Mutating a nanobody against a PTS sugar transporter subunit IIA

The target is PTS sugar transporter subunit IIA from Bacillota.

Target sequence: MFNIKRKNKNEETIYSPAIGKVIPISEVNDAMFADKLLGDGVGIILEDDLLCSPCDGIISMIAVTKHAIGITSTIGAEIIIHVGLDTVNLNGKGFEVLVKENQKVKVGDPILKVDRVFMESKNIDLTTPMIVTNCLSFNVSIVQDKKKITYKDELLTILK

Starting nanobody, numbered sequentially along the chain: QVQLQESGGGLEQAGDSLRLSCAASGLTSSLYPIGWFRQAPGKEREFVAYIFLGTGSTYYTNSVKGRFTISRDNAKNTVYLQMNSLKPEDTAVYYCARFSGVGYYGNEIAVDYWGQGTQVTVSS

Structure prediction before any mutation:
Amino acid sequence: MFNIKRKNKNEETIYSPAIGKVIPISEVNDAMFADKLLGDGVGIILEDDLLCSPCDGIISMIAVTKHAIGITSTIGAEIIIHVGLDTVNLNGKGFEVLVKENQKVKVGDPILKVDRVFMESKNIDLTTPMIVTNCLSFNVSIVQDKKKITYKDELLTILK
Amino acid sequence: QVQLQESGGGLEQAGDSLRLSCAASGLTSSLYPIGWFRQAPGKEREFVAYIFLGTGSTYYTNSVKGRFTISRDNAKNTVYLQMNSLKPEDTAVYYCARFSGVGYYGNEIAVDYWGQGTQVTVSS
């Protein structure tokens, strides 16, 4: 069976940035994420240290404390990957940023490494929200047909 | 470079209103929230309010909730703090701030750019 994945100017697939388990955003233990105050998406419980770009686009934000990266997709969706909860307070410890602001990226490109051993030693909750922040401009559909995910799994479909 | 310029400070009487403006230039992304801190004489700088531009979500410290409103005029790249029902304890230097991340609003560690501050004085 031949599958053709067409680039639609109004539709884009957002892939998993990580190896791990997907949970509904409402189950993230942080009300700002769980109540969608910052946007709509999913939570990811990390099982590997490497995060990769979930879409083709441009790196549009790197937190000064290195715990979050923003990507603007090719159709203009603004996506934040926020590694862990309350991880701003680590002030960059345990994070290695692999990209620069304004860098062009493709699905699967490495973007961030997280030292999960260090994080576990500090009892850090590594639940990692991935959200579309301009969800008033897009219909966000969550693809949750599996709990275990890897970089090539689809997590969201966005429609302009 | 990101630059933040506050204006609108002044002397007011208790119960009056004042609107602060923060003109922002050099912003490369709407993913960076904009907010306000204040520092009263002899006190630590404290969070006041913050707006996340992507969803329009706003957050306030408890002492200003219901009295202050943060907003943005996208056409002018300006963030406003409308301060109603002013009290003498609102007297402080008010600083505009750009946050370099989301998900946390009460801690200066995430602030990567500060304005120079504007004085607000509220007499009883």
């Amino acid at each position: 069976m031949f599958n053709i994945k067409r680039k639609n100017k109004n539709e884009e697939t957002i892939y998993s940035p990580a190896i791990g388990k997907v949970i509904p955003i409402s189950e993230v233990n942080d009300a700002m994420f769980a109540d969608k105050l910052l946007g709509d998406g999913v939570g990811i419980i990390l099982e590997d240290d490497l995060l990769c770009s979930p879409c083709d686009g441009i790196i549009s934000m790197i937190a000064v404390t290195k715990h979050a990266i923003g990507i603007t997709s090719t159709i203009g969706a603004e996506i934040i990957i926020h590694v862990g909860l309350d991880t701003v307070n680590l002030n960059g410890k345990g994070f290695e940023v692999l990209v620069k602001e304004n860098q062009k990226v493709k699905v699967g490109d490495p973007i961030l490494k997280v030292d999960r051993v260090f994080m576990e030693s500090k009892n850090i909750d590594l639940t990692t929200p991935m959200i579309v922040t301009n969800c008033l401009s897009f219909n966000v559909s969550i693809v949750q047909d599996k709990k275990k995910i890897t970089y090539k799994d689809e997590l969201l479909t966005i429609l302009k | 470079q990101v630059q933040l310029q506050e204006s609108g400070g002044g002397l007011e009487q208790a119960g009056d209103s004042l609107r602060l403006s923060c003109a922002a230039s050099g912003l490369t992304s709407s993913l960076y929230p904009i907010g306000w801190f204040r520092q009263a004489p002899g006190k630590e700088r404290e969070f006041v309010a913050y707006i996340f531009l992507g969803t329009g979500s706003t957050y306030y410290t408890n002492s200003v909730k219901g009295r202050f409103t943060i907003s943005r005029d996208n056409a002018k790249n300006t963030v406003y703090l409308q301060m109603n029902s002013l009290k003498p304890e609102d007297t402080a230097v008010y600083y505009c701030a750009r946050f370099s991340g989301v998900g946390y609003y009460g801690n200066e560690i995430a602030v990567d750019y500060w304005g120079q501050g504007t004085q607000v004085t509220v007499s009883s």

All structures and binding outcomes here are computed predictions, not measurements.

The first variant, L31R, is a far poorer predicted binder than the start. In CDR1, the binder's Leu31 nestles against target Met61, Gly70, Glu78, Ile80 and Thr133, whereas the arginine version cannot be placed reliably on the target. This largely nonpolar patch probably accommodates a charge badly, even with Glu78 nearby.

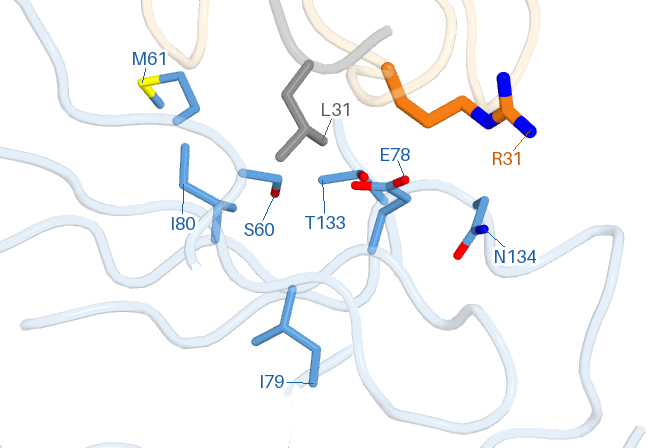
L31R, with the old side chain gray, the new one orange and target residues, including Met61, Glu78 and Ile80, blue. Each close-up shows one of several predicted models, with close polar atoms joined by dashes; the text follows the consensus of the predictions, so the two can differ.

I109W, in CDR3, is inferior by the score. The binder's Ile109 touches target Thr65, Val88 and Asn91, but tryptophan keeps only Asn91, suggesting that its ring is too bulky to settle there.

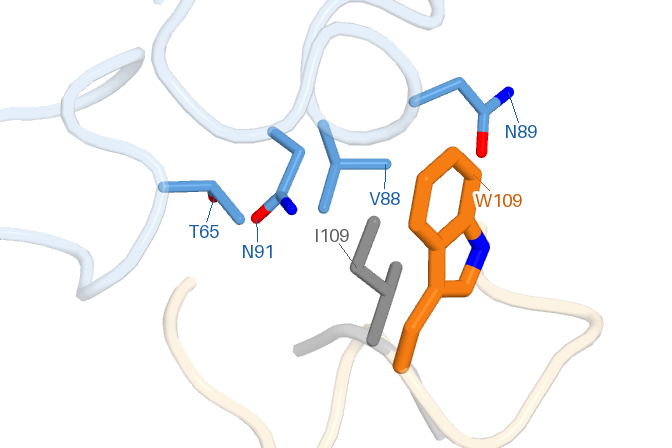
I109W beside target Thr65, Val88 and Asn91.

Pairing S100L with G103L in CDR3 gives a poorer predicted binder. The binder's Leu100 still meets target Ala63 and Val64 but cannot make serine's hydrogen bond to the Val64 backbone, while its Leu103 only grazes target Asp86. The nanobody also shifts, and either mutation could be responsible.

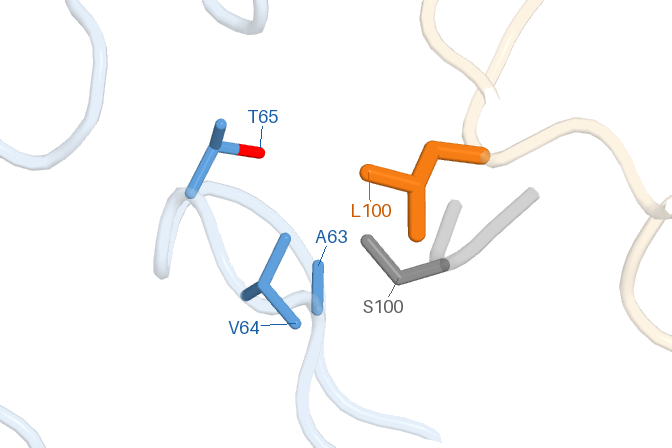
S100L with target Ala63, Val64 and Thr65.

S57L, in CDR2, scores about level with the start. Leucine trades serine's hydrogen bond to the target's Leu37 backbone for added contact with target Met32 and Leu38. Meanwhile the binder's Tyr59 loses target Leu37 and its Tyr105 loses Met32, so gains and losses may cancel.

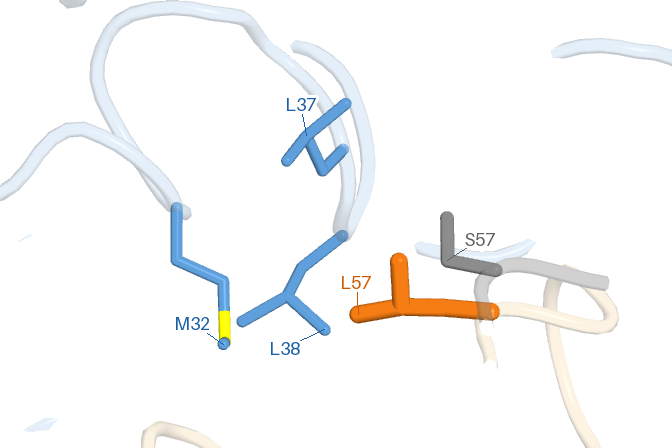
S57L near target Met32, Leu37 and Leu38.

S57V is a comparable predicted binder to the start, which remains the current lead. Valine rests against target Leu37 without the backbone hydrogen bond, so that bond appears dispensable.

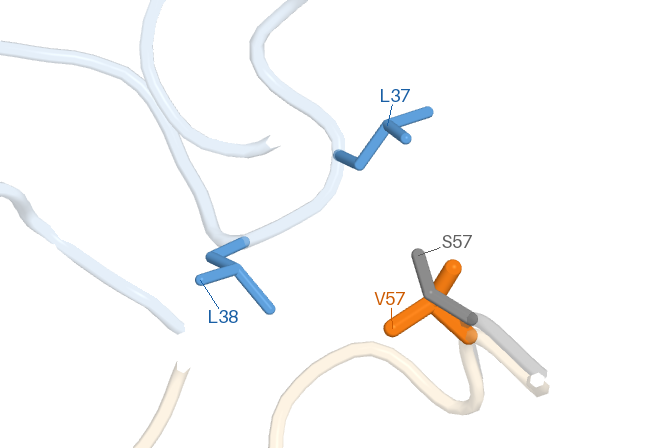
S57V alongside target Leu37 and Leu38.

S57Y is a better predicted binder and becomes the current lead. The binder's Tyr57 also gives up the hydrogen bond, and it takes over contact with target Met32 and Leu37 from neighboring Tyr59. An aromatic face may suit this greasy surface, although leucine reaches the same residues without benefit, so contacts alone don't explain the gain.

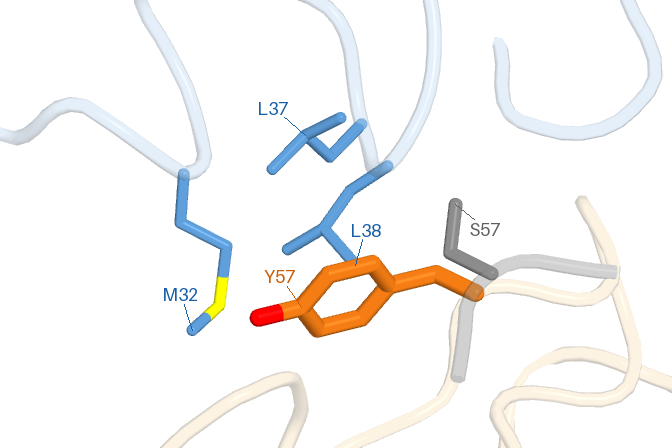
S57Y with target Met32, Leu37 and Leu38.

Adding L31G and the CDR3 mutation Y104P makes a far poorer predicted binder. With no side chain, the binder's Gly31 only skims the target, and its Pro104 meets target Asp30 where tyrosine lay against His67 and Val88. The binding position shifts too. Lost nonpolar packing is a plausible cause, but the two effects cannot be separated.

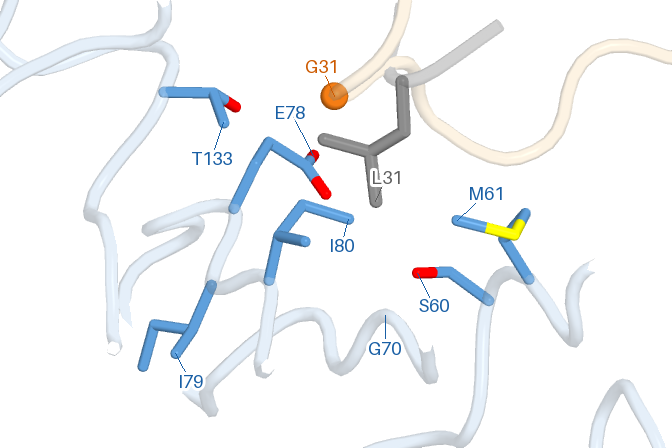
L31G among target Met61, Gly70, Glu78 and Ile80.

By the score, L31K is far inferior to the current lead. As with arginine, leucine's packing around target Met61 and Ile80 gives way to no dependable binding arrangement. That strengthens the inference that this patch disfavors long, positively charged side chains.

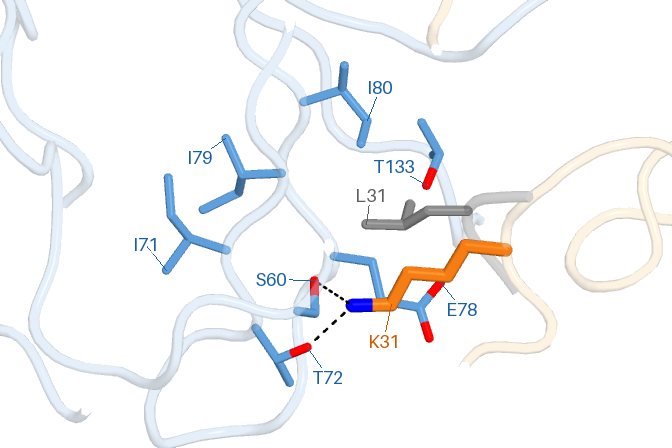
L31K near target Glu78, Ile80 and Thr133.

L31I together with Y105L leaves the score about unchanged, and neither is kept. The binder's Ile31 preserves most of leucine's contacts, including target Met61 and Ile80, as suits a similar hydrophobic residue. In CDR3, Leu105 lets go of target Met32, with no evident net cost for the pair.

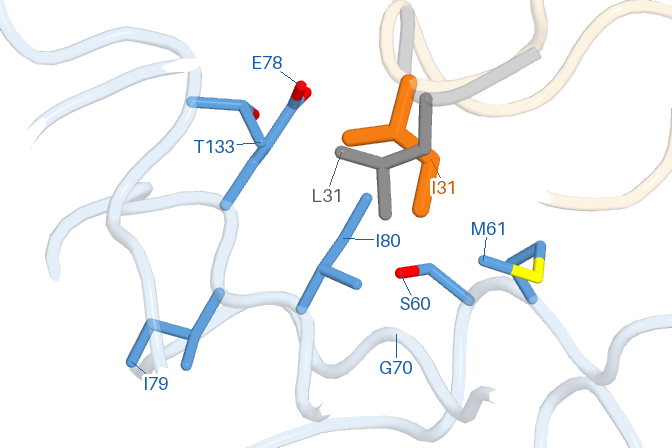
L31I among target Met61, Glu78, Ile80 and Thr133.

The variant carrying F52I and S100D is a far poorer predicted binder. In CDR2, Ile52 keeps target Leu38 but exchanges Thr133 for Leu37. The binder's Asp100 hardly reaches target Ala63 and Val64 and lacks serine's backbone bond. The nanobody moves, and its Asn107 loses a hydrogen bond to target Asn89. A charge beside nonpolar residues may be costly, though losing the aromatic ring could also matter.

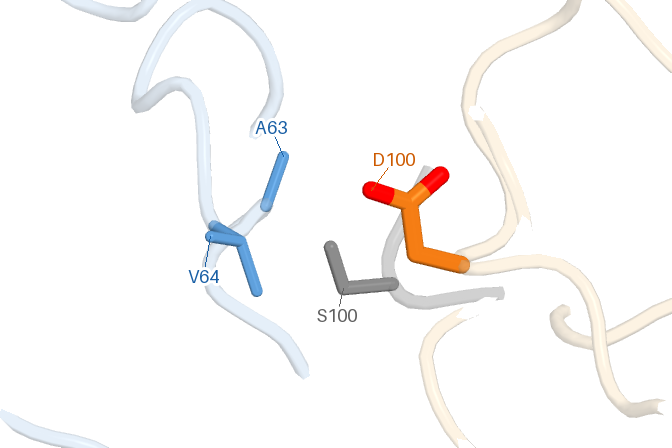
S100D beside target Ala63 and Val64.

Combining S30H in CDR1 with F52Q is inferior by the score. The binder's Ser30 hydrogen-bonds to target Glu78, which histidine does through its own backbone instead. The binder's Gln52 retains target Leu38 but not Thr133, and farther off its Ser100 loses the bond to target Val64. Polar glutamine may cover this surface less well than phenylalanine, but it is not tested alone.

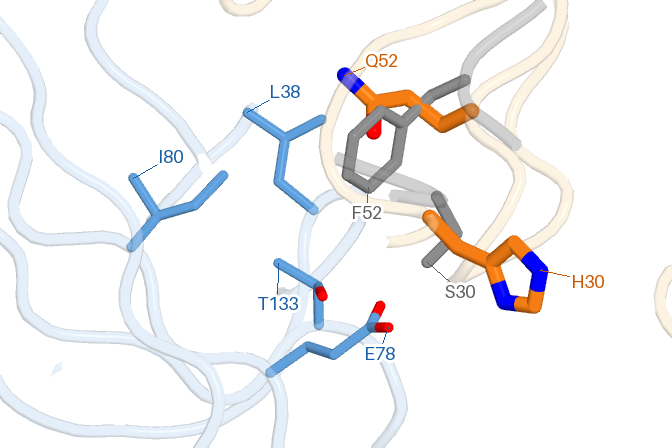
F52Q and S30H with target Leu38, Glu78, Ile80 and Thr133.

A110D, in CDR3, yields a better predicted binder and joins S57Y in the current lead. Alanine only brushes target Val64 and Val88, while aspartate sits against Val88. Elsewhere, binder Tyr57 gains target Leu38, binder Val102 gains target His82, and binder Tyr104 hydrogen-bonds to target Asp30. The aspartate shows no charge pairing with the target, so it may help indirectly by adjusting the loop.

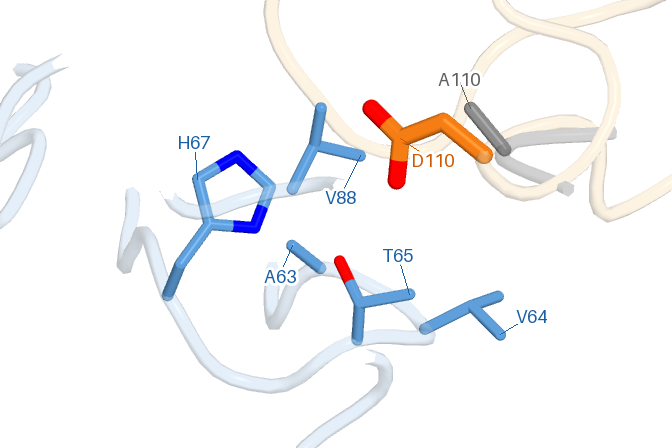
A110D near target Val64, His67 and Val88.

With Y57I and the CDR3 mutation D112W, the design is far inferior by the score. Beforehand, the binder's Tyr57 lies on target Leu37 and Leu38, and its Asp112 scarcely meets target Val64. Afterward, no convincing complex emerges. Removing the helpful tyrosine, adding a bulky tryptophan, or both could account for this.

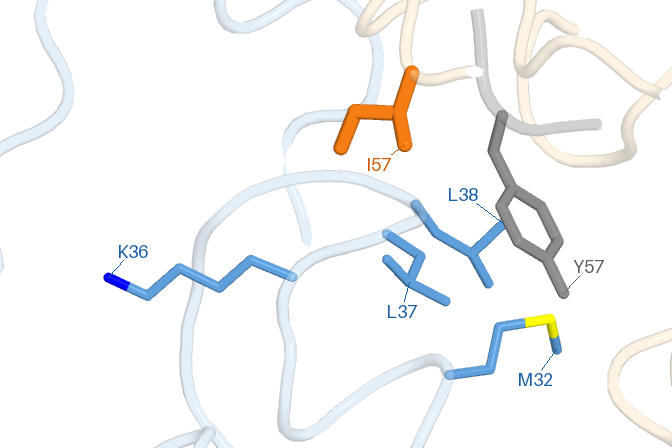
Y57I beside target Met32, Leu37 and Leu38.

D112I alone is a poorer predicted binder. Isoleucine makes firmer contact with target Val64 than aspartate does, so the contacts don't explain the decline. Perhaps the aspartate supports the shape of CDR3.

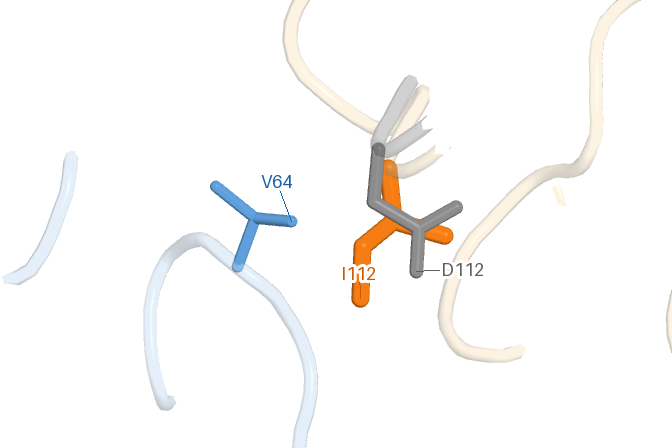
D112I next to target Val64.

L31F plus I109L is superior by the score, and both mutations pass into the current lead. Just before this change, the binder's Leu31 touches target Glu78 and Asn134; phenylalanine keeps Glu78 and reaches back to Met61 and Ile80. The binder's Leu109 holds target Val88 but drops Thr65 and Asn91. Better filling of the nonpolar patch by the ring is an attractive explanation, though neither mutation is isolated.

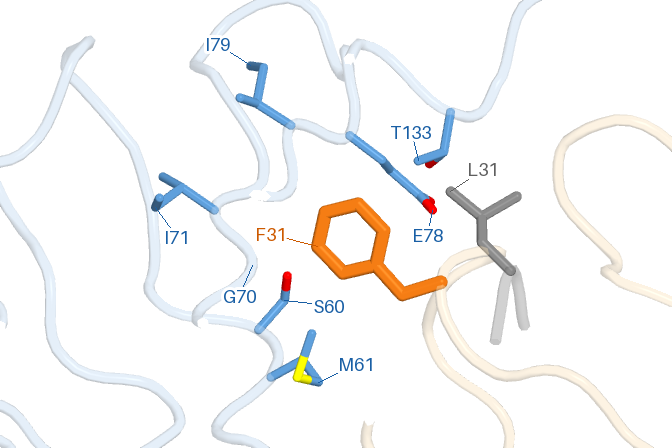
L31F among target Met61, Gly70, Glu78 and Thr133.

S100N produces a far poorer predicted binder. Serine touches target Ala63 and bonds to the Val64 backbone, whereas asparagine finds no stable contact, and the binder's Tyr104 also loses target Asp30. Together with the leucine and aspartate variants, this suggests a site that needs serine's small size and hydroxyl, with polarity alone being insufficient.

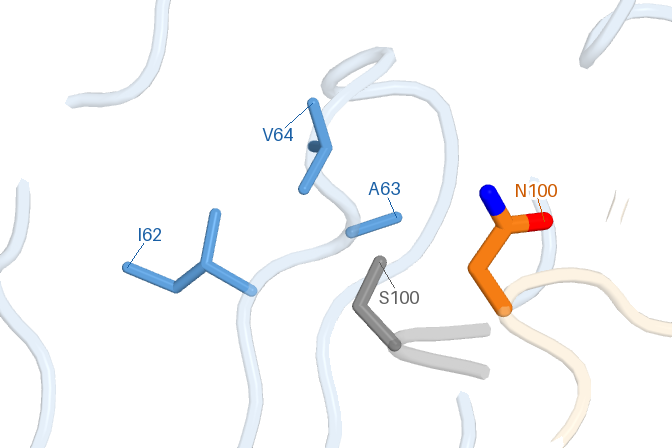
S100N with target Ile62, Ala63 and Val64.

V102F, in CDR3, is inferior to the current lead by the score. Phenylalanine keeps valine's contacts with target Leu38, Ile80 and His82 and adds Phe33, Ile131 and Thr133. Touching more residues does not help here, possibly because the ring crowds the site.

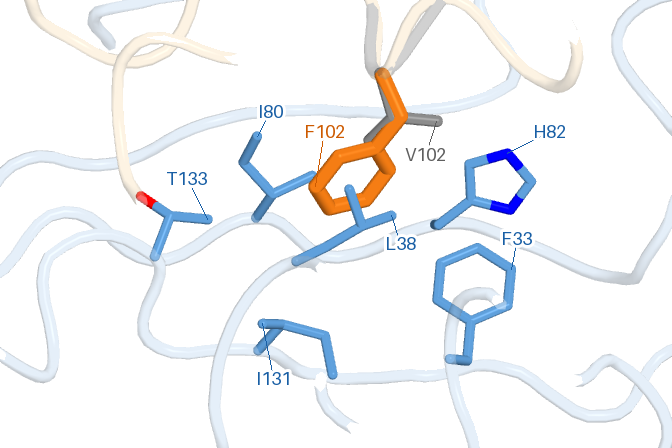
V102F among target Phe33, Leu38, Ile80 and His82.

The best design overall carries L31F, S57Y, I109L and A110D. It is a far better predicted binder than the start, and its interface is modelled with confidence.

Final sequence: QVQLQESGGGLEQAGDSLRLSCAASGLTSSFYPIGWFRQAPGKEREFVAYIFLGTGYTYYTNSVKGRFTISRDNAKNTVYLQMNSLKPEDTAVYYCARFSGVGYYGNELDVDYWGQGTQVTVSS

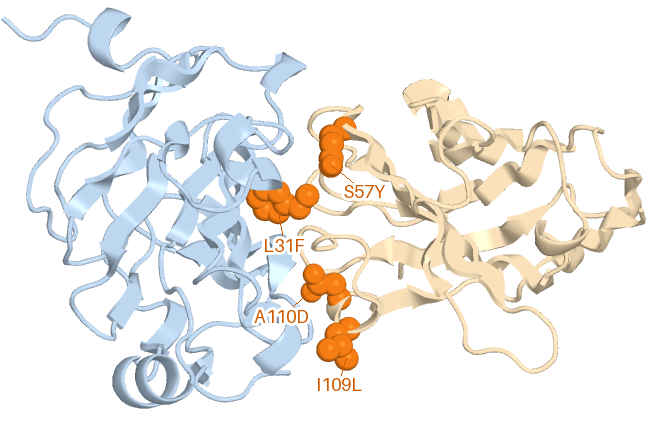
The whole final complex, with the target pale blue, the binder pale orange and side chains that differ from the start as orange spheres.

Against this target, the predictions favor a hydrophobic side chain at binder position 31 facing target Met61 and Ile80, with phenylalanine in the best design. They favor tyrosine at binder position 57 over target Leu37 and Leu38, supported by the binder's retained Phe52 and Thr55. In CDR3, they prefer a small Ser100 bonding to the target's Val64 backbone and a compact Val102 against target Leu38, Ile80 and His82. The binder's Tyr104, Asn107, Leu109 and Asp110 gather around target Val88, with hydrogen bonds from Tyr104 to target Asp30 and from Asn107 to target Asn89.

On the binder, the predictions argue against a positive charge at position 31, larger replacements for Ser100, bulky rings at 102 or 109, and hydrophobic substitutes for Asp112. They favor side chains that fit each site over those that simply touch more of the target.